# Editing a minibinder against 8-oxo-dGTP diphosphatase

The target is 8-oxo-dGTP diphosphatase from the Terrabacteria group.

Target sequence: MDKTAYETPKKNIFVVGAVLMRNGKIFAAQRGPGRSLAGFWEFPGGKIEEGETPQQALTRELKEELQTDVIVGDQVLLVHHDYEFGTVHLDTYFCELTGAEPTLTEHSDVRWLAPSELNDVTWAPADVPVIGRLRELLGKCKDR

Starting binder sequence: SSEAVREALLFGFDLFVDLMLDGMDVDKIVKLVNAKFEELVKSKISNEELREKARKKWKELIVLLDEVASR

This is the structural model for those sequences.
Amino acid sequence: MDKTAYETPKKNIFVVGAVLMRNGKIFAAQRGPGRSLAGFWEFPGGKIEEGETPQQALTRELKEELQTDVIVGDQVLLVHHDYEFGTVHLDTYFCELTGAEPTLTEHSDVRWLAPSELNDVTWAPADVPVIGRLRELLGKCKDR
Amino acid sequence: SSEAVREALLFGFDLFVDLMLDGMDVDKIVKLVNAKFEELVKSKISNEELREKARKKWKELIVLLDEVASR
């Protein structure tokens, strides 16, 4: 009996991203060789693990990836990548650096970008909507 | 058929998620799921044009999954 058209449960992946701020600049990290989208730039982050809030996941991920501490602030944007069979959720938050200068563990390069410099790098496709939102939140407020 | 393409994509996505939740390394997941996806396409889809459609759509999806899971 073919059950494939009969309601396979949809699955969700929940991933967090950090817009890490220091002195009005935004941290961007370059994906290293051998990874998908090598050379593209991304916000640090990762999968939300069972039992974690987004804030707990970001604190853990930034400690693992950058060996530093942060305060997790307001949400920047929740993006849904919808498919017929499931959804990938990217939930991105402002984070403020409170610990040591980030140390590269997985990325080939890093930059601290002013809001006006966000287009100086090529962003990984999943982060492009977040860049648009940041321009709205930071450009308009700062110009006043 | 376009249903067979959809079913292949669902299989690949579902397997990726299951392995990711089991804690498998993303690089290993991508290799394994790509291999299983290709096996399924060859066994379930006889039309070569439909096979290529499935492969193209899968390439777009697996790149997204790899991007977000390996972050």
């Amino acid at each position: 009996m073919d059950k494939t058209a009969y309601e396979t449960p949809k699955k969700n992946i929940f991933v967090v991203g950090a817009v890490l701020m220091r002195n009005g600049k935004i941290f961007a990290a370059q994906r290293g060789p051998g990874r998908s989208l090598a050379g593209f730039w991304e916000f640090p982050g990762g999968k939300i693990e069972e039992g974690e809030t987004p804030q707990q996941a970001l604190t853990r991920e930034l400690k693992e990836e950058l060996q530093t501490d942060v305060i997790v602030g307001d949400q920047v944007l929740l993006v849904h990548h919808d498919y017929e069979f499931g959804t990938v959720h990217l939930d991105t938050y402002f984070c403020e650096l409170t610990g040591a200068e980030p140390t590269l563990t997985e990325h080939s390069d890093v930059r601290w970008l002013a809001p006006s410099e966000l287009n100086d790098v090529t962003w990984a496709p999943a982060d492009v909507p977040v860049i648009g939102r940041l321009r709205e939140l930071l450009g308009k407020c700062k110009d006043r | 058929s376009s249903e067979a393409v959809r079913e292949a994509l669902l299989f690949g996505f579902d397997l990726f998620v299951d392995l990711m939740l089991d804690g498998m390394d993303v690089d290993k997941i991508v290799k394994l799921v790509n291999a299983k996806f290709e096996e399924l396409v060859k066994s379930k889809i006889s039309n070569e044009e439909l096979r290529e459609k499935a492969r193209k759509k899968w390439k777009e999806l697996i790149v997204l999954l790899d991007e977000v899971a390996s972050r």

Every structure and effect on binding described here is a prediction model's estimate, presumably a sensible one, and none has been measured.

## 1. Candidate L64I

The edit L64I reshapes a leucine in the binder's third helix that rests against the target's H81, Y83 and V88. The predicted effect is neutral, so the starting design remains the reference, the best design so far.

Isoleucine keeps H81 but trades Y83 and V88 for target P125 and A126, while binder D14 loses its salt bridge to target K11. The new nonpolar contacts may offset the losses.

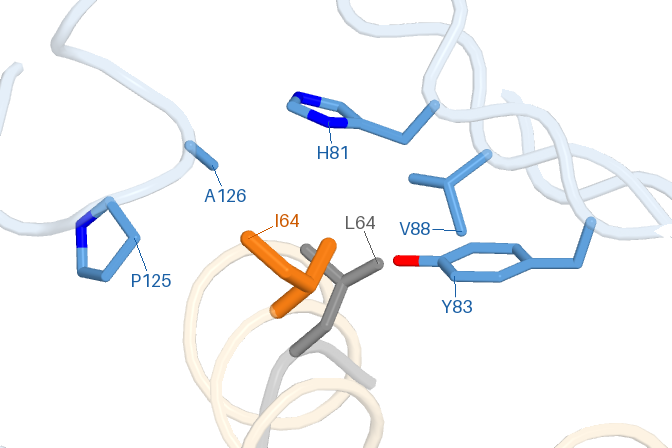
L64I, with the old side chain in gray, the new one in orange, and target H81, Y83, V88, P125 and A126 in blue. Each close-up shows one of several predicted models, with close polar atoms joined by dashes; a bond that most other predictions lack is treated as absent in the text.

## 2. Candidate R71H

R71H changes the binder's last residue, which hydrogen-bonds to the backbone of target F43, lies against G45 and forms a salt bridge with D127. Its predicted effect is negative, and arginine stays.

The model cannot place this candidate reliably. Histidine is shorter and mostly uncharged, so it probably cannot reproduce arginine's polar contacts.

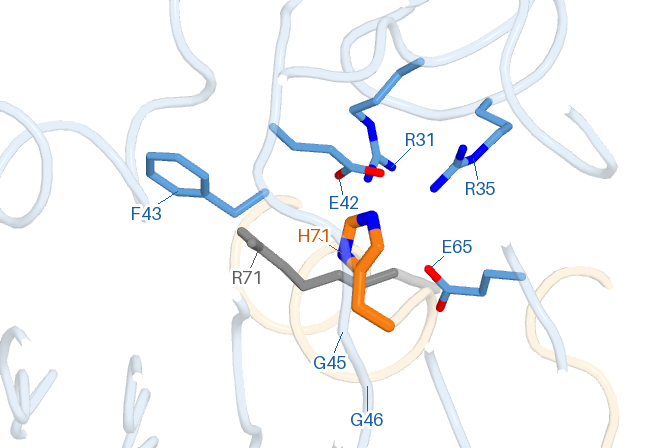
R71H overlaid on the reference pose, with target R31, R35, E42, F43, G45, G46 and E65.

## 3. Candidate L64N

L64N puts a polar amide where the binder's leucine meets target H81, Y83 and V88. The predicted effect is negative, and the edit is dropped.

No dependable pose emerges, leaving the new contacts uncertain. A likely explanation is that a short polar side chain is costly to remove from water and covers this largely nonpolar patch poorly.

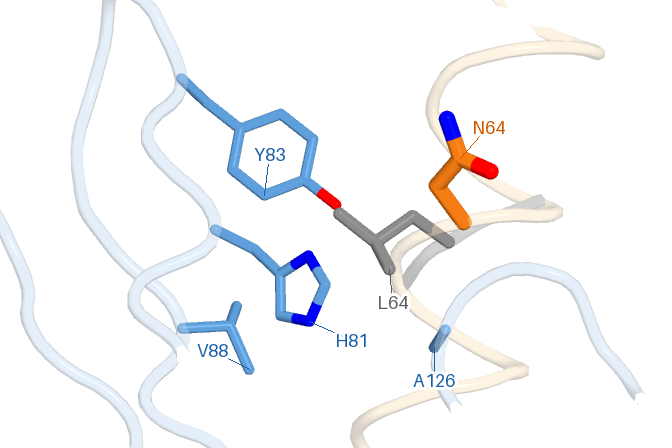
L64N with target H81, Y83, V88 and A126.

## 4. Candidate L65G

L65G removes a side chain in the binder's third helix that only grazes target I13 and V88. Here the predicted effect is strongly negative, so the reference is unchanged.

The candidate's placement is uncertain, and such slight contacts do not explain so large a loss. Glycine favors helices much less than leucine and may leave a gap in the binder's own packing, which suggests damage to the fold.

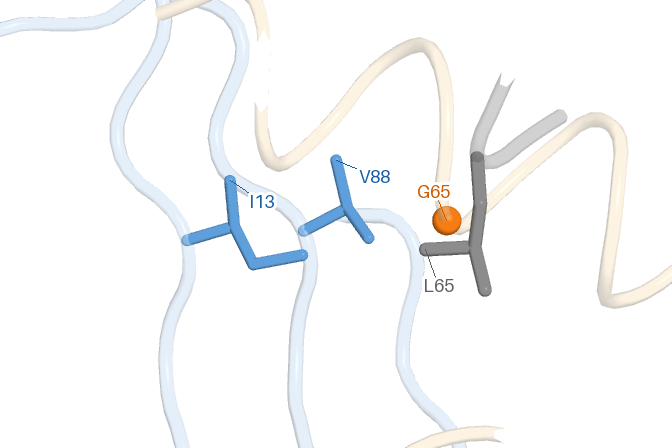
L65G superimposed on the reference pose, with target I13 and V88.

## 5. Candidate L9Y

In the binder's first helix, L9Y replaces a leucine touching target F85. The predicted effect is negligible, and leucine is retained.

Tyrosine also touches F85 and finds no further partner, while the salt bridge from binder D14 to target K11 disappears. The ring apparently offers this target loop little that leucine does not already supply.

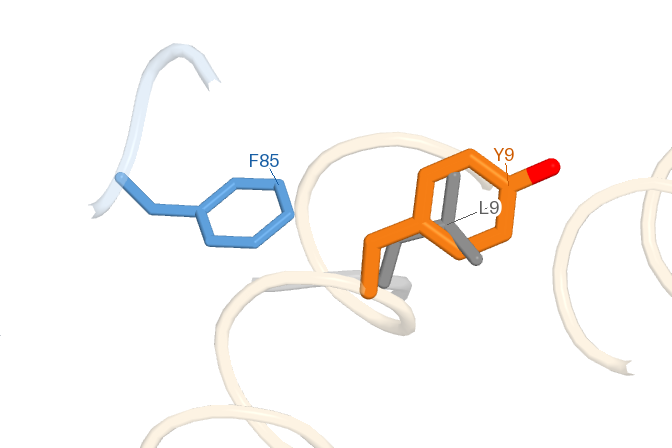
L9Y beside target F85.

## 6. Candidate V17A

V17A trims a valine in the binder's first helix that sits against target K11 and I13. The predicted effect is strongly positive, and this candidate becomes the reference.

Alanine keeps the I13 contact, and binder F13 now also reaches target T87 and V88. Binder D14 loses its bridge to target K11, and binder V63 parts from target L37. A smaller side chain may let the helix settle better against the target strand, and alanine also suits a helix better than the β-branched valine.

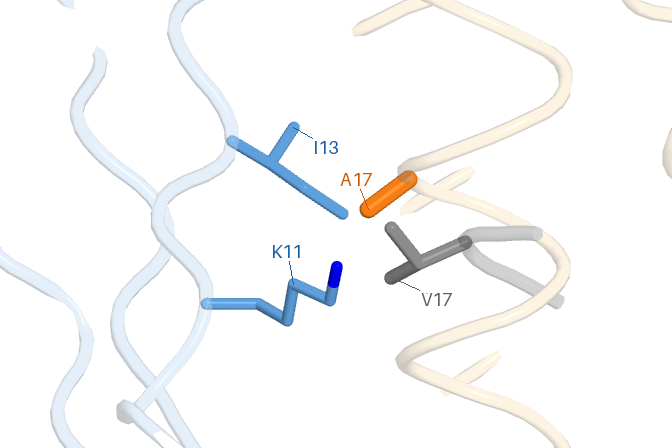
V17A with target K11 and I13.

## 7. Candidate M20Q

One helical turn along, binder M20 contacts target I13 and K47 in the reference. M20Q substitutes a polar side chain of similar length. The edit has a negative predicted effect and is not kept.

Glutamine only brushes those residues. Binder R71 gains contact with target V15, but binder E67 comes near the similarly charged target D127. Weaker nonpolar packing is a plausible cause, perhaps compounded by that repulsion.

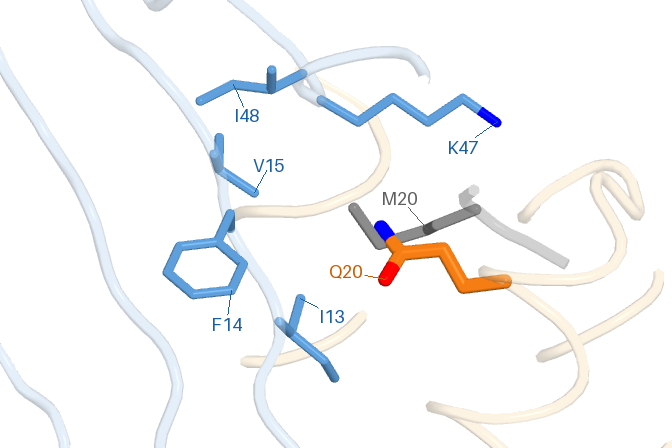
M20Q with target I13, F14, V15, K47 and I48.

## 8. Candidate V68I

V68I adds a carbon to a valine in the binder's third helix that touches target V15. With a neutral predicted effect, it leaves the reference in place.

Isoleucine holds V15 and extends to target H81, V88 and A126. Binder R71 also meets V15, while binder M20 loses target I13. The gains and the loss may cancel, so a wider spread of contacts need not mean better predicted binding.

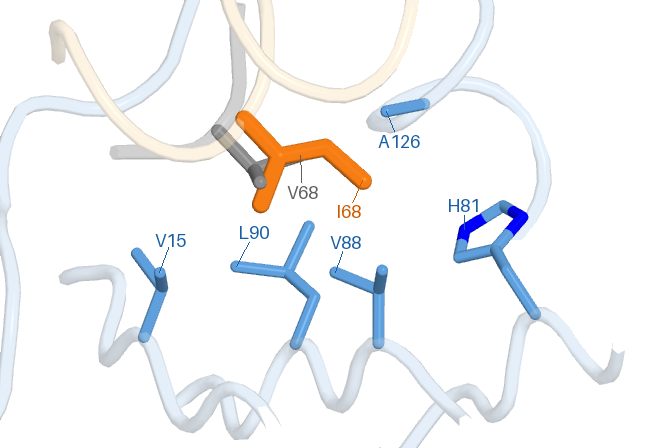
V68I with target V15, H81, V88, L90 and A126.

## 9. Candidate M20W

M20W places a large aromatic side chain where the binder's methionine meets target I13 and K47. The predicted effect is positive, and the reference now carries V17A and M20W.

Tryptophan covers target I13, V15 and K47, and its backbone hydrogen-bonds to K47. Binder F16 gains target I13 and binder V68 gains target V88, although binder F13 loses target T87. The broad ring probably suits the surface formed by these aliphatic residues and the lysine's hydrocarbon stem.

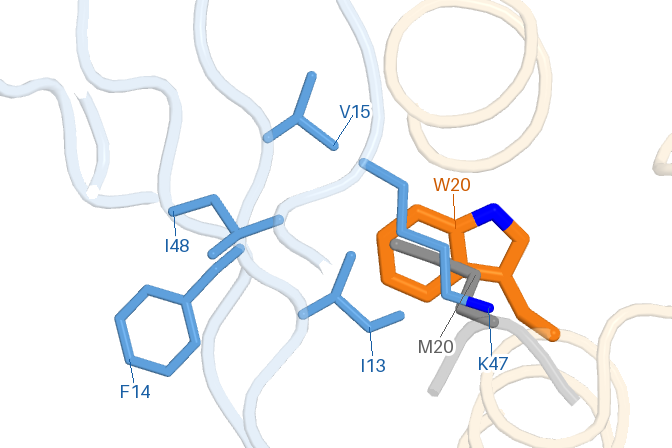
M20W with target I13, F14, V15, K47 and I48.

## 10. Candidate L64Y

Binder L64 now lies against target H81 and Y83, and L64Y gives it a ring bearing a hydroxyl. The predicted effect is essentially nil, so leucine stays.

Tyrosine hydrogen-bonds to H81 and touches H81 and V88. Binder D14 regains its bridge to target K11, while binder R71 pairs with target E42 but nears the positive target R31. The new polar interactions may only repay the costs of shedding water and bringing like charges together.

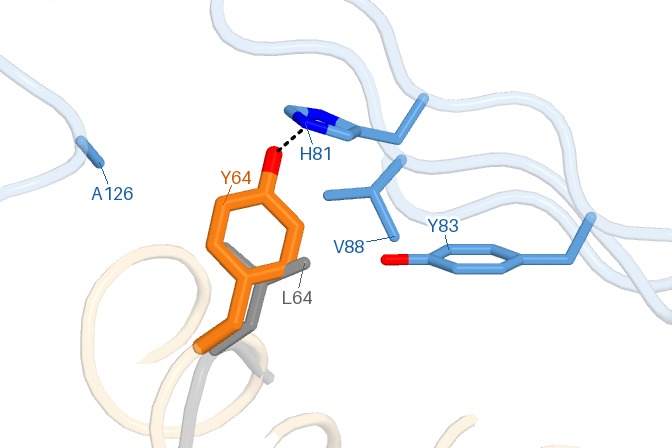
L64Y with target H81, Y83, V88 and A126.

## 11. Candidate L10A

L10A shortens a leucine in the binder's first helix that leans on target F85. This edit's predicted effect is positive, and it joins V17A and M20W in the reference.

Alanine still touches F85 and nothing changes elsewhere, so the contacts do not explain the gain. Possibly a methyl group is enough here and accommodates the target's ring more easily.

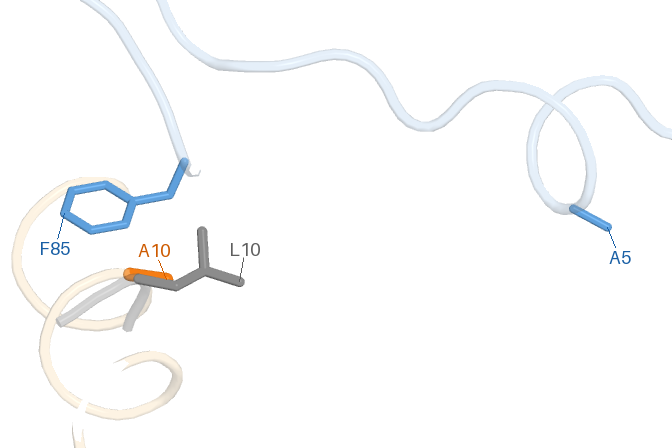
L10A with target A5 and F85.

## 12. Candidate E67R

E67R reverses a charge in the binder's third helix, where glutamate contacts target L37, A124 and A126 and hydrogen-bonds to the A126 backbone. The predicted effect is large and negative, so glutamate remains.

Arginine forms salt bridges with target E42 and D127, bonds to the F43 backbone and keeps A124, but sits near the positive R31. Binder R71 loses its own links to F43 and D127, and binder F16 loses target I13. The new arginine seems to displace R71 while giving up glutamate's backbone bond. Gains by binder V63 with target L37, and binder D66 with target R31 and S36, apparently cannot compensate.

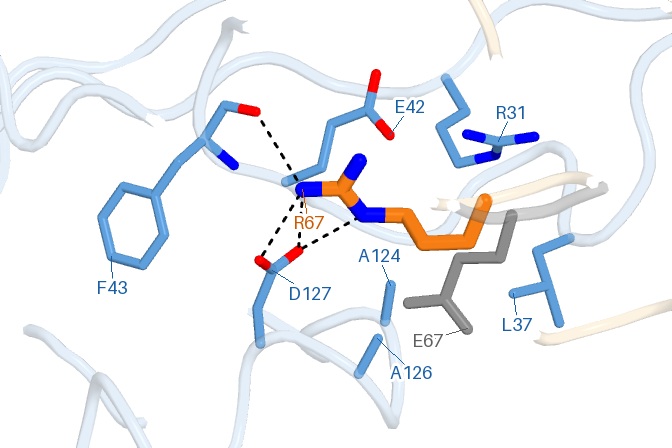
E67R with target R31, L37, E42, F43, A124, A126 and D127.

## 13. Candidate W20Y

W20Y puts a smaller ring where the binder's tryptophan spans target I13, V15 and K47 and bonds through its backbone to K47. The predicted effect is neutral, and the reference keeps tryptophan.

Tyrosine preserves these contacts and adds a hydrogen bond to the K47 backbone. Aromatic coverage seems to matter more than the extra bond.

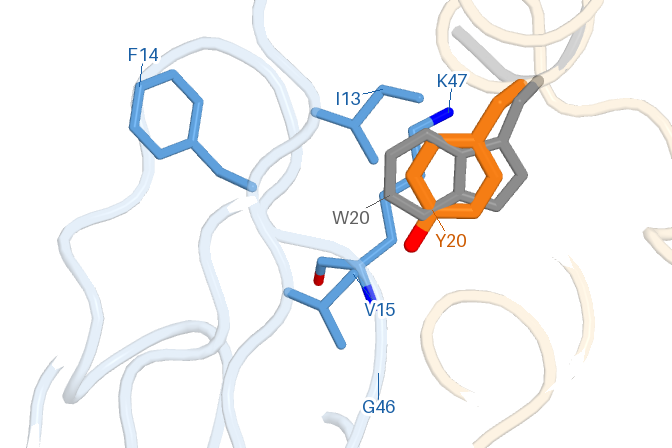
W20Y with target I13, F14, V15, G46 and K47.

## 14. Candidate R6N

Early in the binder's first helix, R6N replaces an arginine that lies alongside target E84 and forms a salt bridge with it. There is no appreciable predicted effect, and the reference stands.

Asparagine hydrogen-bonds to E84, and binder D66 comes to rest against target S36. The salt bridge appears replaceable, perhaps because surrounding water weakens it.

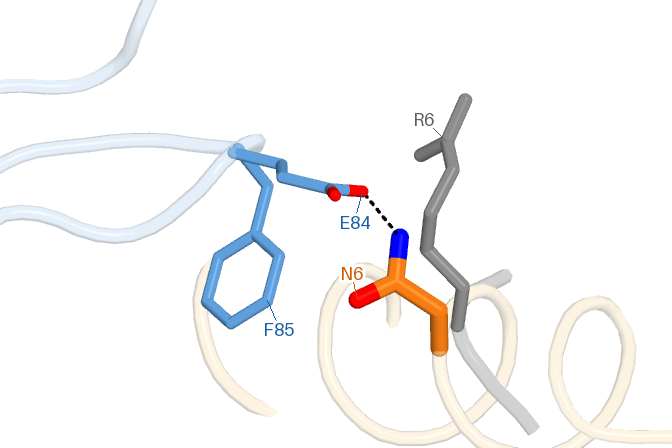
R6N with target E84 and F85.

## 15. Candidate L64W

L64W introduces the largest side chain where the binder's leucine touches target H81 and Y83. The predicted effect comes out negative, and the edit is set aside.

Tryptophan contacts target H81 and A126, and binder R71 gains target V15. In the first helix, however, binder F13 and A17 both lose target I13. The bulky indole may shift the binder enough to loosen that helix's fit.

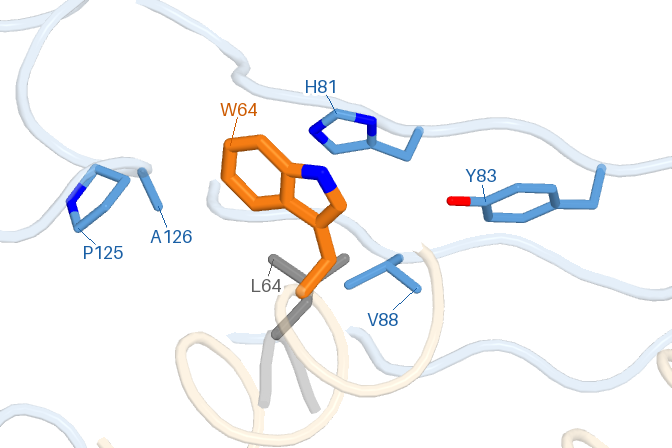
L64W with target H81, Y83, V88, P125 and A126.

## 16. Candidate W20F

W20F offers a plain phenyl ring in place of the binder tryptophan that covers target I13, V15 and K47. Its predicted effect is negligible, so tryptophan stays.

Phenylalanine retains the same partners and the hydrogen bond from its backbone to K47. This suggests that the position needs an aromatic surface and that a polar group on the ring is optional.

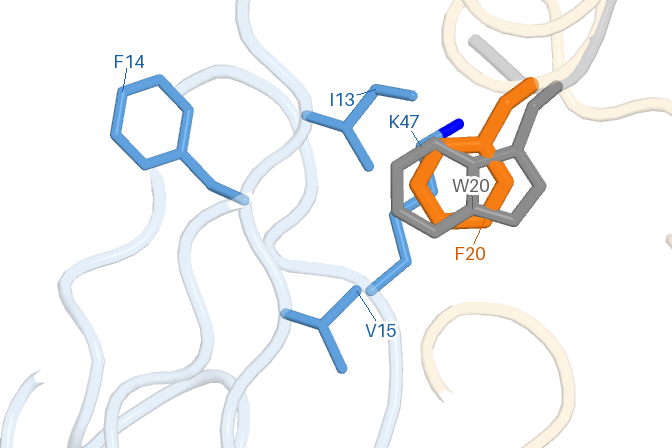
W20F with target I13, F14, V15 and K47.

## 17. Candidate L64F

L64F swaps the binder leucine next to target H81 and Y83 for phenylalanine. The predicted effect is neutral, and the reference is unchanged.

The ring meets target H81 and V88, and binder R71 gains target V15. Meanwhile binder F16 loses target I13 and binder V68 loses V88. A single ring seems to fit, redistributing contacts without a net benefit.

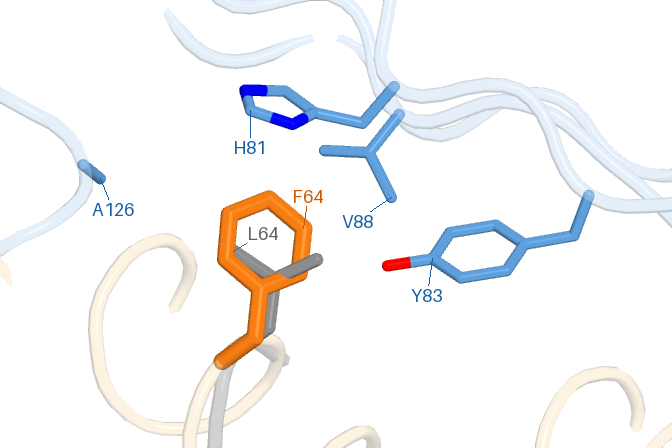
L64F with target H81, Y83, V88 and A126.

## The final design and what the target favors

The best design carries L10A, V17A and M20W, and their combined predicted effect relative to the start is strongly positive. Its interface is modelled with confidence.

Final binder sequence: SSEAVREALAFGFDLFADLWLDGMDVDKIVKLVNAKFEELVKSKISNEELREKARKKWKELIVLLDEVASR

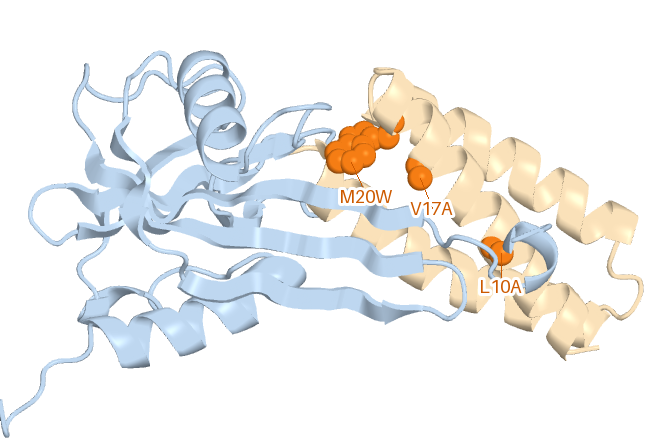
The whole final complex, with the target in pale blue, the binder in pale orange and the side chains that differ from the start as orange spheres.

On the binder's first helix, the predictions favor alanine at position 17, facing target K11 and I13, and at position 10, facing target F85. They also favor an aromatic residue at position 20 over target I13, V15 and K47, where tryptophan, tyrosine and phenylalanine do about equally well. Binder F13 and L61 add nonpolar contacts around target F85, though neither is tested by an edit. The salt bridges from binder R6 and D14 appear dispensable.

Along the third helix and the tail, the predictions favor keeping binder E67, bonded to the backbone of target A126, and binder R71, reaching target F43 and D127. Position 64 accepts leucine, isoleucine, phenylalanine or tyrosine beside target H81, and position 68 accepts valine or isoleucine beside target V15. Leucine at 65 is worth keeping, probably for the fold.

The changes to avoid, by these predictions, are polar amides at binder positions 20 and 64, tryptophan at 64, histidine at 71 and, above all, glycine at 65 or arginine at 67.